# Reading an antibody interface with a HicB-like antitoxin

A lone histidine, the only one in the target sequence, sits near the end of a helix among several glutamates. It marks one side of an antibody site on a bacterial protein containing a HicB-like antitoxin domain, a site that also spans strands and a proline-containing loop.

Target: MKQKVLNYTAVFQKEPDGGYTVFVPMLPGCVSYGEDLEEAKKMINEAIELYIESLSEHKEEIPTEENIFYSQININPSKLNTSYA

Starting antibody Fv: VH: EVQLLESGGGLVQPGGSLRLSCAASGFTLSSYDMSWVRQAPGKGLEWVSSIYVLGNKTYYADSVKGRFTISRDNSKNTLYLQMNSLRAEDTAVYYCARNPNNNNWTYYGSAVWGQGTTVTVSS VL: QAVLTQPASLSASPGASASLTCTLRSGIIVGHHFIYWYQQKPGSPPQYLLRYLHDKLKQQGSGVPSRFSGSKDASANAGILLISGLQSEDEADYYCMILHAGHDVFGGGTKLTVL

The predicted pose of the binder on its target:
Amino acid sequence: MKQKVLNYTAVFQKEPDGGYTVFVPMLPGCVSYGEDLEEAKKMINEAIELYIESLSEHKEEIPTEENIFYSQININPSKLNTSYA
Amino acid sequence: EVQLLESGGGLVQPGGSLRLSCAASGFTLSSYDMSWVRQAPGKGLEWVSSIYVLGNKTYYADSVKGRFTISRDNSKNTLYLQMNSLRAEDTAVYYCARNPNNNNWTYYGSAVWGQGTTVTVSS
Amino acid sequence: QAVLTQPASLSASPGASASLTCTLRSGIIVGHHFIYWYQQKPGSPPQYLLRYLHDKLKQQGSGVPSRFSGSKDASANAGILLISGLQSEDEADYYCMILHAGHDVFGGGTKLTVL
Repeated sequence: MKQKVLNYTAVFQKEPDGGYTVFVPMLPGCVSYGEDLEEAKKMINEAIELYIESLSEHKEEIPTEENIFYSQININPSKLNTSYA
Repeated sequence: EVQLLESGGGLVQPGGSLRLSCAASGFTLSSYDMSWVRQAPGKGLEWVSSIYVLGNKTYYADSVKGRFTISRDNSKNTLYLQMNSLRAEDTAVYYCARNPNNNNWTYYGSAVWGQGTTVTVSS
Repeated sequence: QAVLTQPASLSASPGASASLTCTLRSGIIVGHHFIYWYQQKPGSPPQYLLRYLHDKLKQQGSGVPSRFSGSKDASANAGILLISGLQSEDEADYYCMILHAGHDVFGGGTKLTVL
């Protein structure tokens, strides 16, 4: 039986003053920073690995994204209680 | 404006049960990760339990696993802590806390703490 | 083995600066954690001061004066709360906290005395 690979979504935010912040929505508190995308990706990969090891140390269930979906939701402003006039 | 108000504390014998409530006002409770933190007399802060927005995932301190259950009722904007099999070492002031936003999508909302409710477990 | 270690007490003079440390145990890397700081005065609940990951990713709590700031000492594996221009009202207990494997892990707290 092949061992299942763990996959997580990481969200990268470019900072106005340079660099990237990155976090993993499925892993609360899993965050990192890098001066460029390559560094930020390397840092969050390390952070994820350590996070998973810490979950195992605490005997916590390791979350998966199997039942998680990310989508855009379109909102029609004309149906909102907002000031258009 | 943003407020957390705990209730349900009291005096209970070892082995007893209590349910704490935390009524939230000024914000939508379902949009924030929430925690219970306790403080024994003269002691520091001890985390008890958290409930996370994504997946309604719950976590517990080892000292309370299997005895305490965190939950929330989003229609009542209220967080709960069901405490069973209470022990003398559970004696503390119990705080309800709204965590700062755990994800970096937004920086809305600072951490908010209630005033606490006192639980005394006396044999 | 405590996850977070804080000195039990610290004293400093009015107008001076205090540097409060929060040391993570071996195996937990300070660079991968927001360090959260809370202030607690006697008889009151804790109040959120700030959180710090990096100079470009930090948050000051609402109404918290800018003389409170966060930083890190990577060589010591520690978060740092700096309080400059100390005032008598800063006399309080200070707690650090990290999110670690879904747990809110608190340090033991530091009692700051302003003499």

All structures and binding changes here come from computation rather than laboratory measurement. Antibody residues carry HC (heavy chain) or LC (light chain), and unprefixed residues belong to the target. Numbering is sequential along each chain. Each variant is built on and compared with the reference, the best design so far.

## The helix face and neighboring loops

What happens with leucine in place of both LC His54 in CDR-L2 and LC Ala101 in CDR-L3?

Result: The pair is predicted to diminish binding and is dropped. LC Leu54 still lies against Tyr33, while LC Leu101 keeps Ser54 and Leu55 but trades His58 for Tyr51. Despite new strand contacts, polar links to Glu46 and Glu57 disappear, suggesting a poorer fit along the helix.

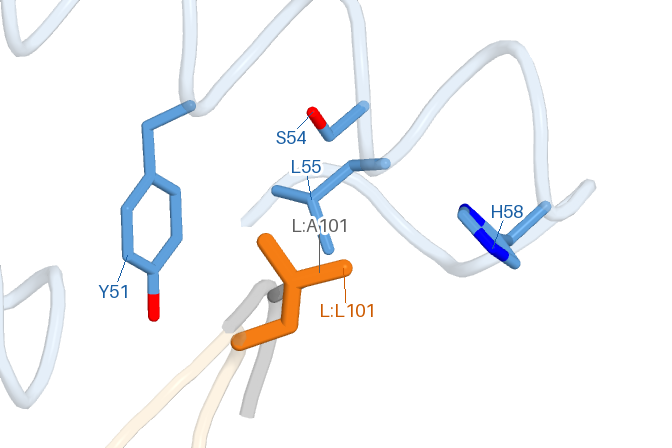
Leucine in place of LC Ala101 beside Tyr51, Ser54, Leu55 and His58, with the old side chain gray, the new one orange and target residues blue. In every panel, a dashed line is a polar contact in that particular model; some don't hold up in repeat predictions, and the text doesn't count them.

How does the design fare with serine in place of HC Asn104 in CDR-H3 and leucine in place of LC Ile29 in CDR-L1?

Result: Predicted binding is essentially unchanged, so the reference stays. HC Ser104 only grazes Phe23, where asparagine rested, and LC Leu29 preserves the hydrophobic contact with Leu50.

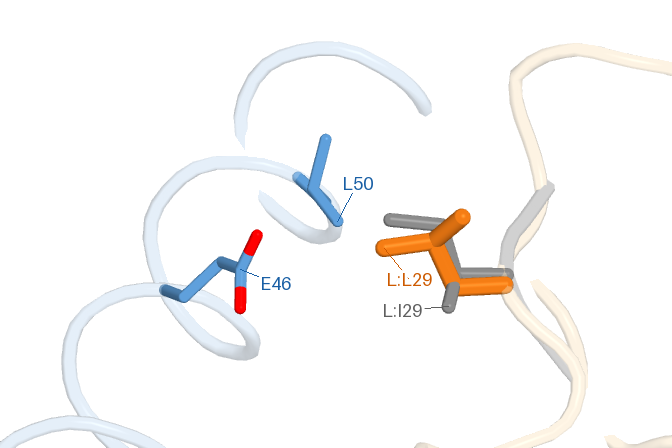
Leucine in place of LC Ile29, near Glu46 and Leu50.

What follows from asparagine in place of HC Tyr52 and valine in place of HC Tyr59, both in CDR-H2?

Result: These changes are expected to diminish binding. The tyrosines lay against Pro28 and Glu60, respectively, and neither smaller replacement holds a contact. HC Leu54 also leaves Pro25 and Met26, so one or both rings may help seat the whole loop.

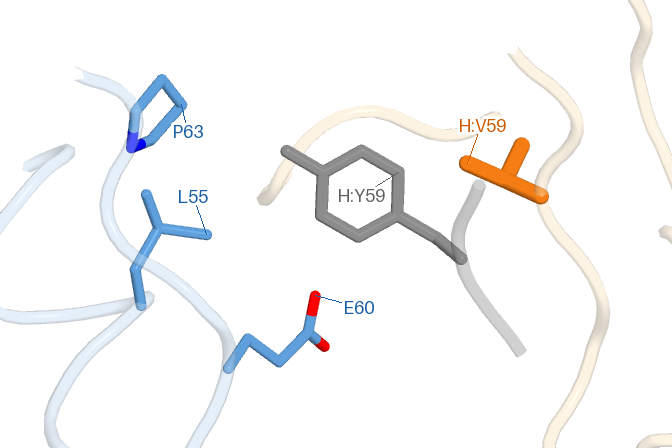
Valine in place of HC Tyr59, with Leu55, Glu60 and Pro63.

What about tryptophan in place of HC Asn102 in CDR-H3, with threonine in place of LC Leu99 in CDR-L3?

Result: Computed binding holds level, and neither change is kept. Where asparagine skimmed the target, tryptophan covers Phe23, Pro25, Pro28 and Gly29, while LC Thr99 stays against Gly29. Broader contact need not bring an advantage.

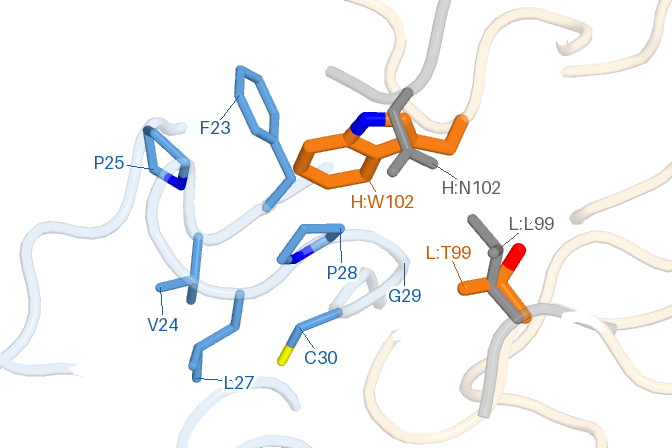
Tryptophan in place of HC Asn102 and threonine in place of LC Leu99, along Phe23 to Cys30.

## The strand surface

What does asparagine in place of LC Leu57 in CDR-L2 do?

Result: This change is predicted to boost binding greatly, and the variant becomes the reference. Leucine simply rested on Thr21, whereas asparagine hydrogen-bonds to both Thr21 and Glu15. Its small amide probably suits these polar strand residues because it offers partners that a hydrocarbon cannot.

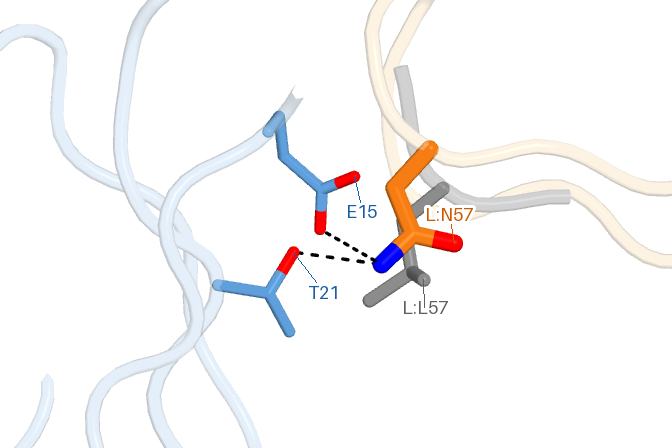
Asparagine in place of LC Leu57, beside Glu15 and Thr21.

How does tyrosine in place of HC Asn104 in CDR-H3 compare?

Result: Modelled binding hardly moves, and the reference stands. Asparagine has no stable contact in this reference. Tyrosine reaches Pro25, but that contact seems to add little.

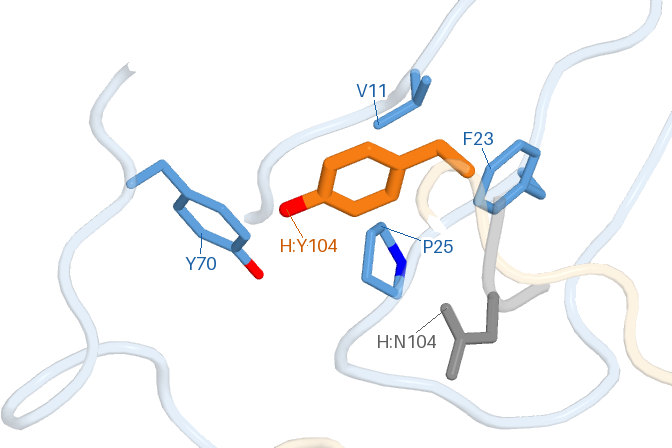
Tyrosine in place of HC Asn104 near Val11, Phe23, Pro25 and Tyr70, with the old binder laid onto the new pose.

## The target's loops and their borders

What comes of leucine in place of HC Lys57 in CDR-H2 and glycine in place of LC Ala101 in CDR-L3?

Result: Together they are predicted to boost binding, and both are carried forward. A salt bridge to Glu61 gives way to hydrophobic contact between HC Leu57 and Met26, Pro28 and Pro63. Where alanine touched Ser54 and Leu55, LC Gly101 makes a backbone hydrogen bond to Ser54, perhaps by approaching more closely. Either change could account for the gain.

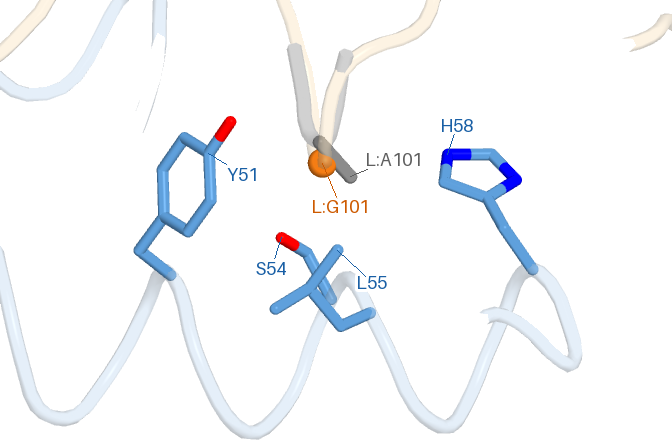
Glycine in place of LC Ala101, beside Tyr51, Ser54, Leu55 and His58.

What happens with valine in place of HC Leu57 and tyrosine in place of LC Lys56 in CDR-L2?

Result: The combination is expected to diminish binding. The shorter valine loses Met26 and Pro28 and scarcely reaches Pro63. Tyrosine stays against Glu15 and Asp17 but lacks lysine's Tyr33 contact and its hydrogen bond to the Asp17 backbone. It also removes a positive charge from an acidic neighborhood.

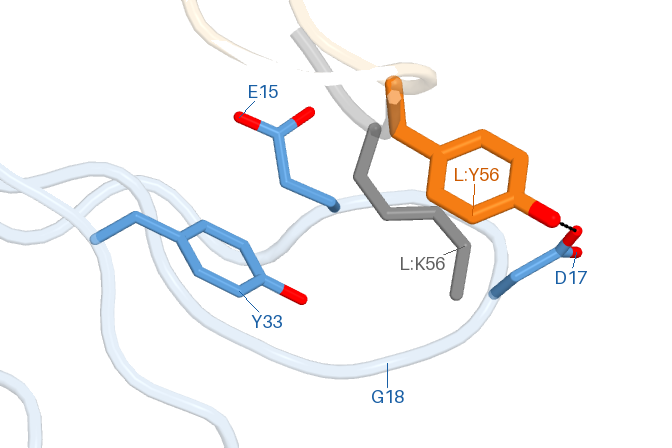
Tyrosine in place of LC Lys56, with Glu15, Asp17, Gly18 and Tyr33.

What follows from proline in place of HC Trp105 and aspartate in place of HC Gly109, both in CDR-H3?

Result: A boost in binding is predicted, and both changes join the reference. Neither position holds a stable target contact before or after, so local contacts do not explain the gain. The framework residue HC Tyr60 acquires a backbone hydrogen bond to Glu60, which may reflect an indirect effect.

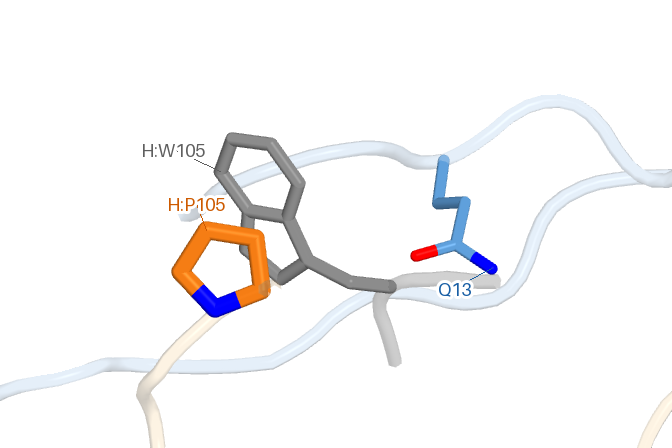
Proline in place of HC Trp105, shown with Gln13.

## Hydrophobic spots across the site

How does the design respond to asparagine in place of LC Ile29 in CDR-L1?

Result: Asparagine is predicted to diminish binding. It abandons Leu50 and only brushes Glu46, while LC His100 loses its hold on His58. Since leucine was tolerated here, the position appears to need a hydrophobic side chain.

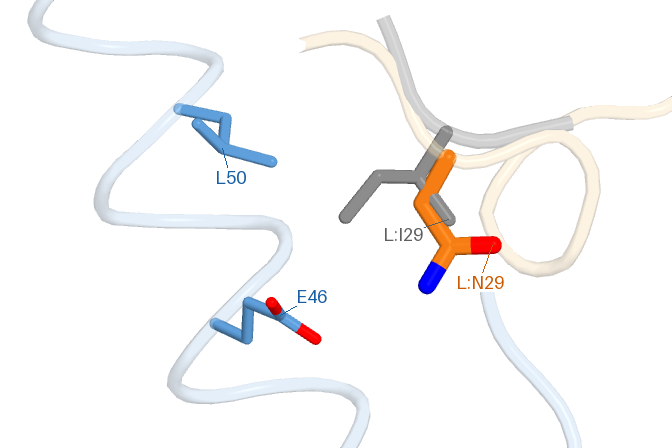
Asparagine in place of LC Ile29, near Glu46 and Leu50.

What about methionine in place of HC Tyr52 in CDR-H2?

Result: The prediction is diminished binding. Methionine still meets Pro28, but HC Leu57 loses that proline and HC Tyr59 leaves Leu55 and Glu60. A rigid ring may organize these neighbors better than a flexible chain does.

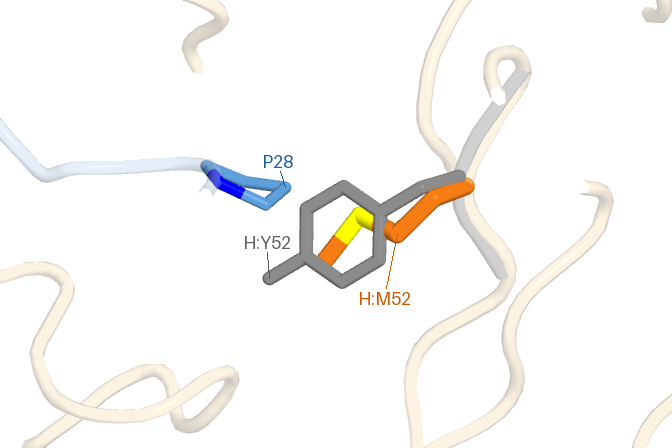
Methionine in place of HC Tyr52, beside Pro28.

What is the effect of tyrosine in place of LC Leu53 in CDR-L2 and threonine in place of LC His103 in CDR-L3?

Result: This variant is predicted to diminish binding sharply. Tyrosine lies on Ser32 and Tyr33 instead of leucine's partner Val31. Threonine gives up histidine's contacts with His58 and Glu60, including a hydrogen bond to the latter. Links to Leu50 and Glu57 also vanish, and the cost cannot be assigned to one change.

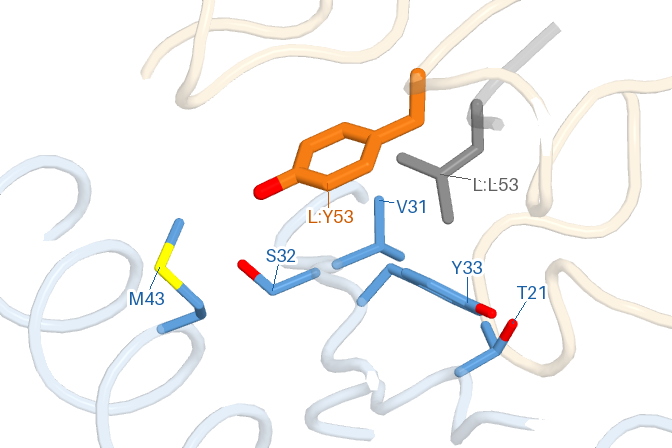
Tyrosine in place of LC Leu53, with Val31, Ser32 and Tyr33.

## Where helix and strands meet

What happens with phenylalanine in place of HC Tyr52 and valine in place of LC His32 in CDR-L1?

Result: Binding is expected to diminish greatly. Phenylalanine retains Pro28. Valine keeps Ala47 but loses Met43 and cannot reproduce histidine's hydrogen bonds to Ser32 and Glu46. Breaking that bridge between strand and helix is the likelier cause, though it is not tested alone.

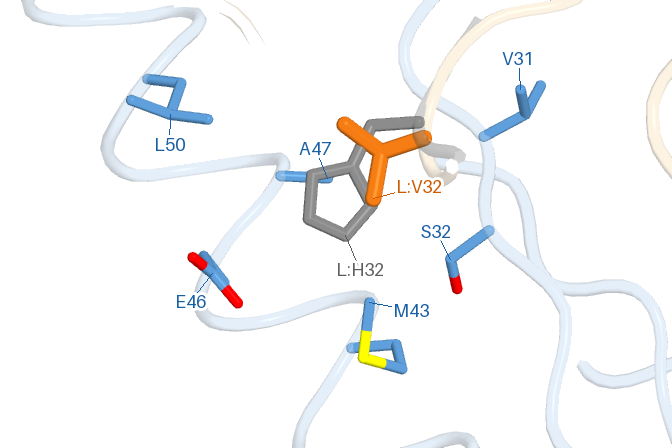
Valine in place of LC His32, among Ser32, Met43, Glu46 and Ala47.

How do leucine in place of LC Asn57 and alanine in place of LC Gly101 compare with the reference?

Result: Restoring these starting residues is predicted to diminish binding steeply. Hydrogen bonds to Glu15, Thr21 and Ser54 give way to simple packing against Thr21, Ser54 and Leu55. This agrees with the earlier effect of LC Asn57 alone, while leaving glycine's share unresolved.

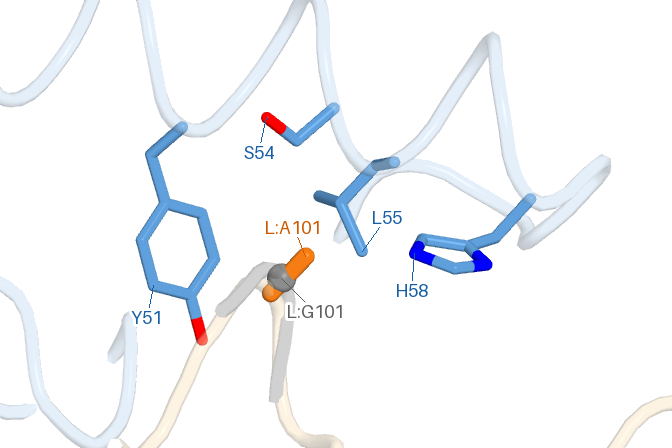
Alanine in place of LC Gly101, beside Tyr51, Ser54, Leu55 and His58.

What comes of isoleucine in place of HC Leu57 and alanine in place of LC His32?

Result: Modelled binding diminishes by a wide margin. Isoleucine keeps only Pro63 from leucine's hydrophobic patch, and alanine merely skims the site where histidine bonded to Ser32 and Glu46. As in the LC Val32 variant, LC His100 lets go of His58, suggesting that the two light-chain loops settle together.

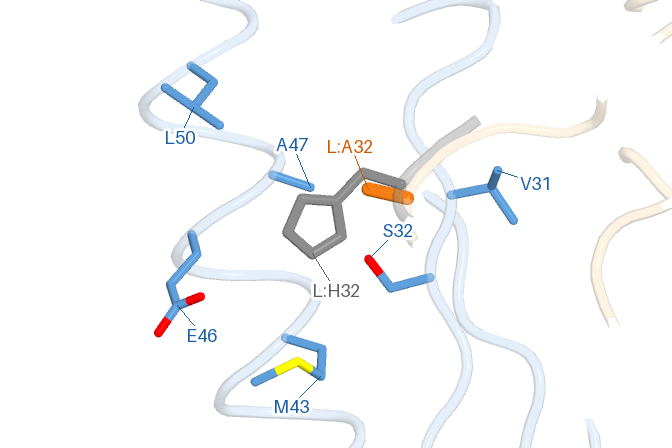
Alanine in place of LC His32, among Ser32, Met43, Glu46 and Ala47.

## The helix end and the acidic strand edge

What follows from valine in place of LC His54 in CDR-L2 and proline in place of LC His100 in CDR-L3?

Result: The two changes are predicted to diminish binding. Valine maintains the Tyr33 contact, but proline loses histidine's packing and hydrogen bonds with His58 and only grazes Tyr51 and Ser54. Proline donates no hydrogen bonds and restricts the backbone, making it the more plausible cause.

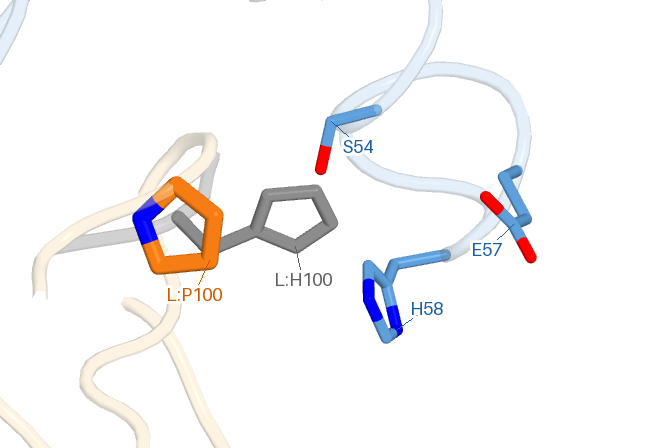
Proline in place of LC His100, near Ser54, Glu57 and His58.

What about isoleucine in place of LC His33 in CDR-L1 and arginine in place of LC Asn57 in CDR-L2?

Result: Computed binding is diminished. LC Ile33, like histidine, makes only glancing contact. Arginine forms a salt bridge with Glu15 but lacks asparagine's hydrogen bond to Thr21, and neighboring LC Lys56 loses its Asp17 backbone bond and Tyr33 contact. Arginine's length may offset its favorable charge.

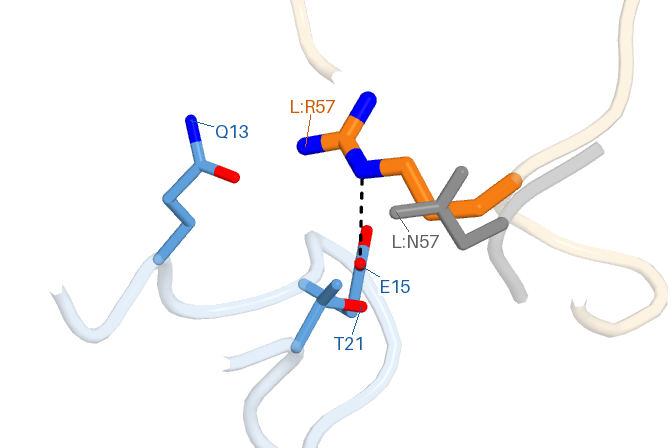
Arginine in place of LC Asn57, beside Gln13, Glu15 and Thr21.

## The whole interface

The best design carries HC Leu57, HC Pro105, HC Asp109, LC Asn57 and LC Gly101. Together these changes are predicted to boost binding greatly over the start, with a confidently modelled interface.

Final design: VH: EVQLLESGGGLVQPGGSLRLSCAASGFTLSSYDMSWVRQAPGKGLEWVSSIYVLGNLTYYADSVKGRFTISRDNSKNTLYLQMNSLRAEDTAVYYCARNPNNNNPTYYDSAVWGQGTTVTVSS VL: QAVLTQPASLSASPGASASLTCTLRSGIIVGHHFIYWYQQKPGSPPQYLLRYLHDKNKQQGSGVPSRFSGSKDASANAGILLISGLQSEDEADYYCMILHGGHDVFGGGTKLTVL

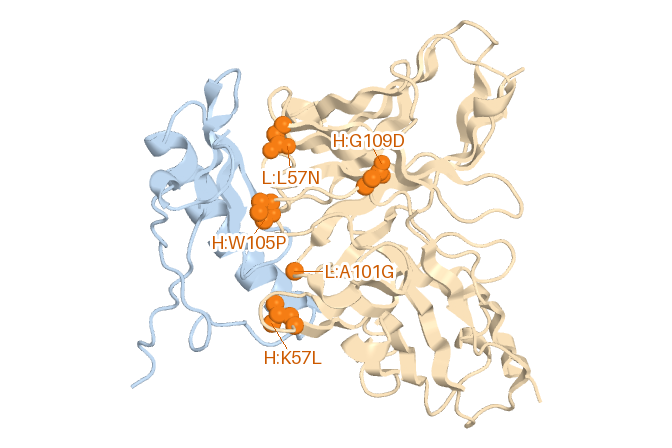
The final complex, with the target pale blue, the binder pale orange and side chains that differ from the start as orange spheres.

The predictions favor well-placed hydrogen bonding on the light chain, most clearly from the small amide of LC Asn57 facing Glu15 and Thr21. Paired changes also support LC His32 between Ser32 and Glu46, LC Lys56 by Asp17, LC His100 and LC His103 around His58 and Glu60, and a minimal LC Gly101 against the helix.

For packing, they favor an aliphatic residue at LC position 29 against Leu50, LC Leu53 on Val31, aromatic rings at HC positions 52 and 59, and HC Leu57 across Met26, Pro28 and Pro63. HC Pro105 and HC Asp109 are favored as a pair, whereas added aromatic contact from CDR-H3 shows no clear benefit. The predictions argue against replacing the light chain's hydrogen-bonding residues with hydrophobic ones, putting a polar side chain against Leu50, or trimming the CDR-H2 side chains that cover the target's prolines.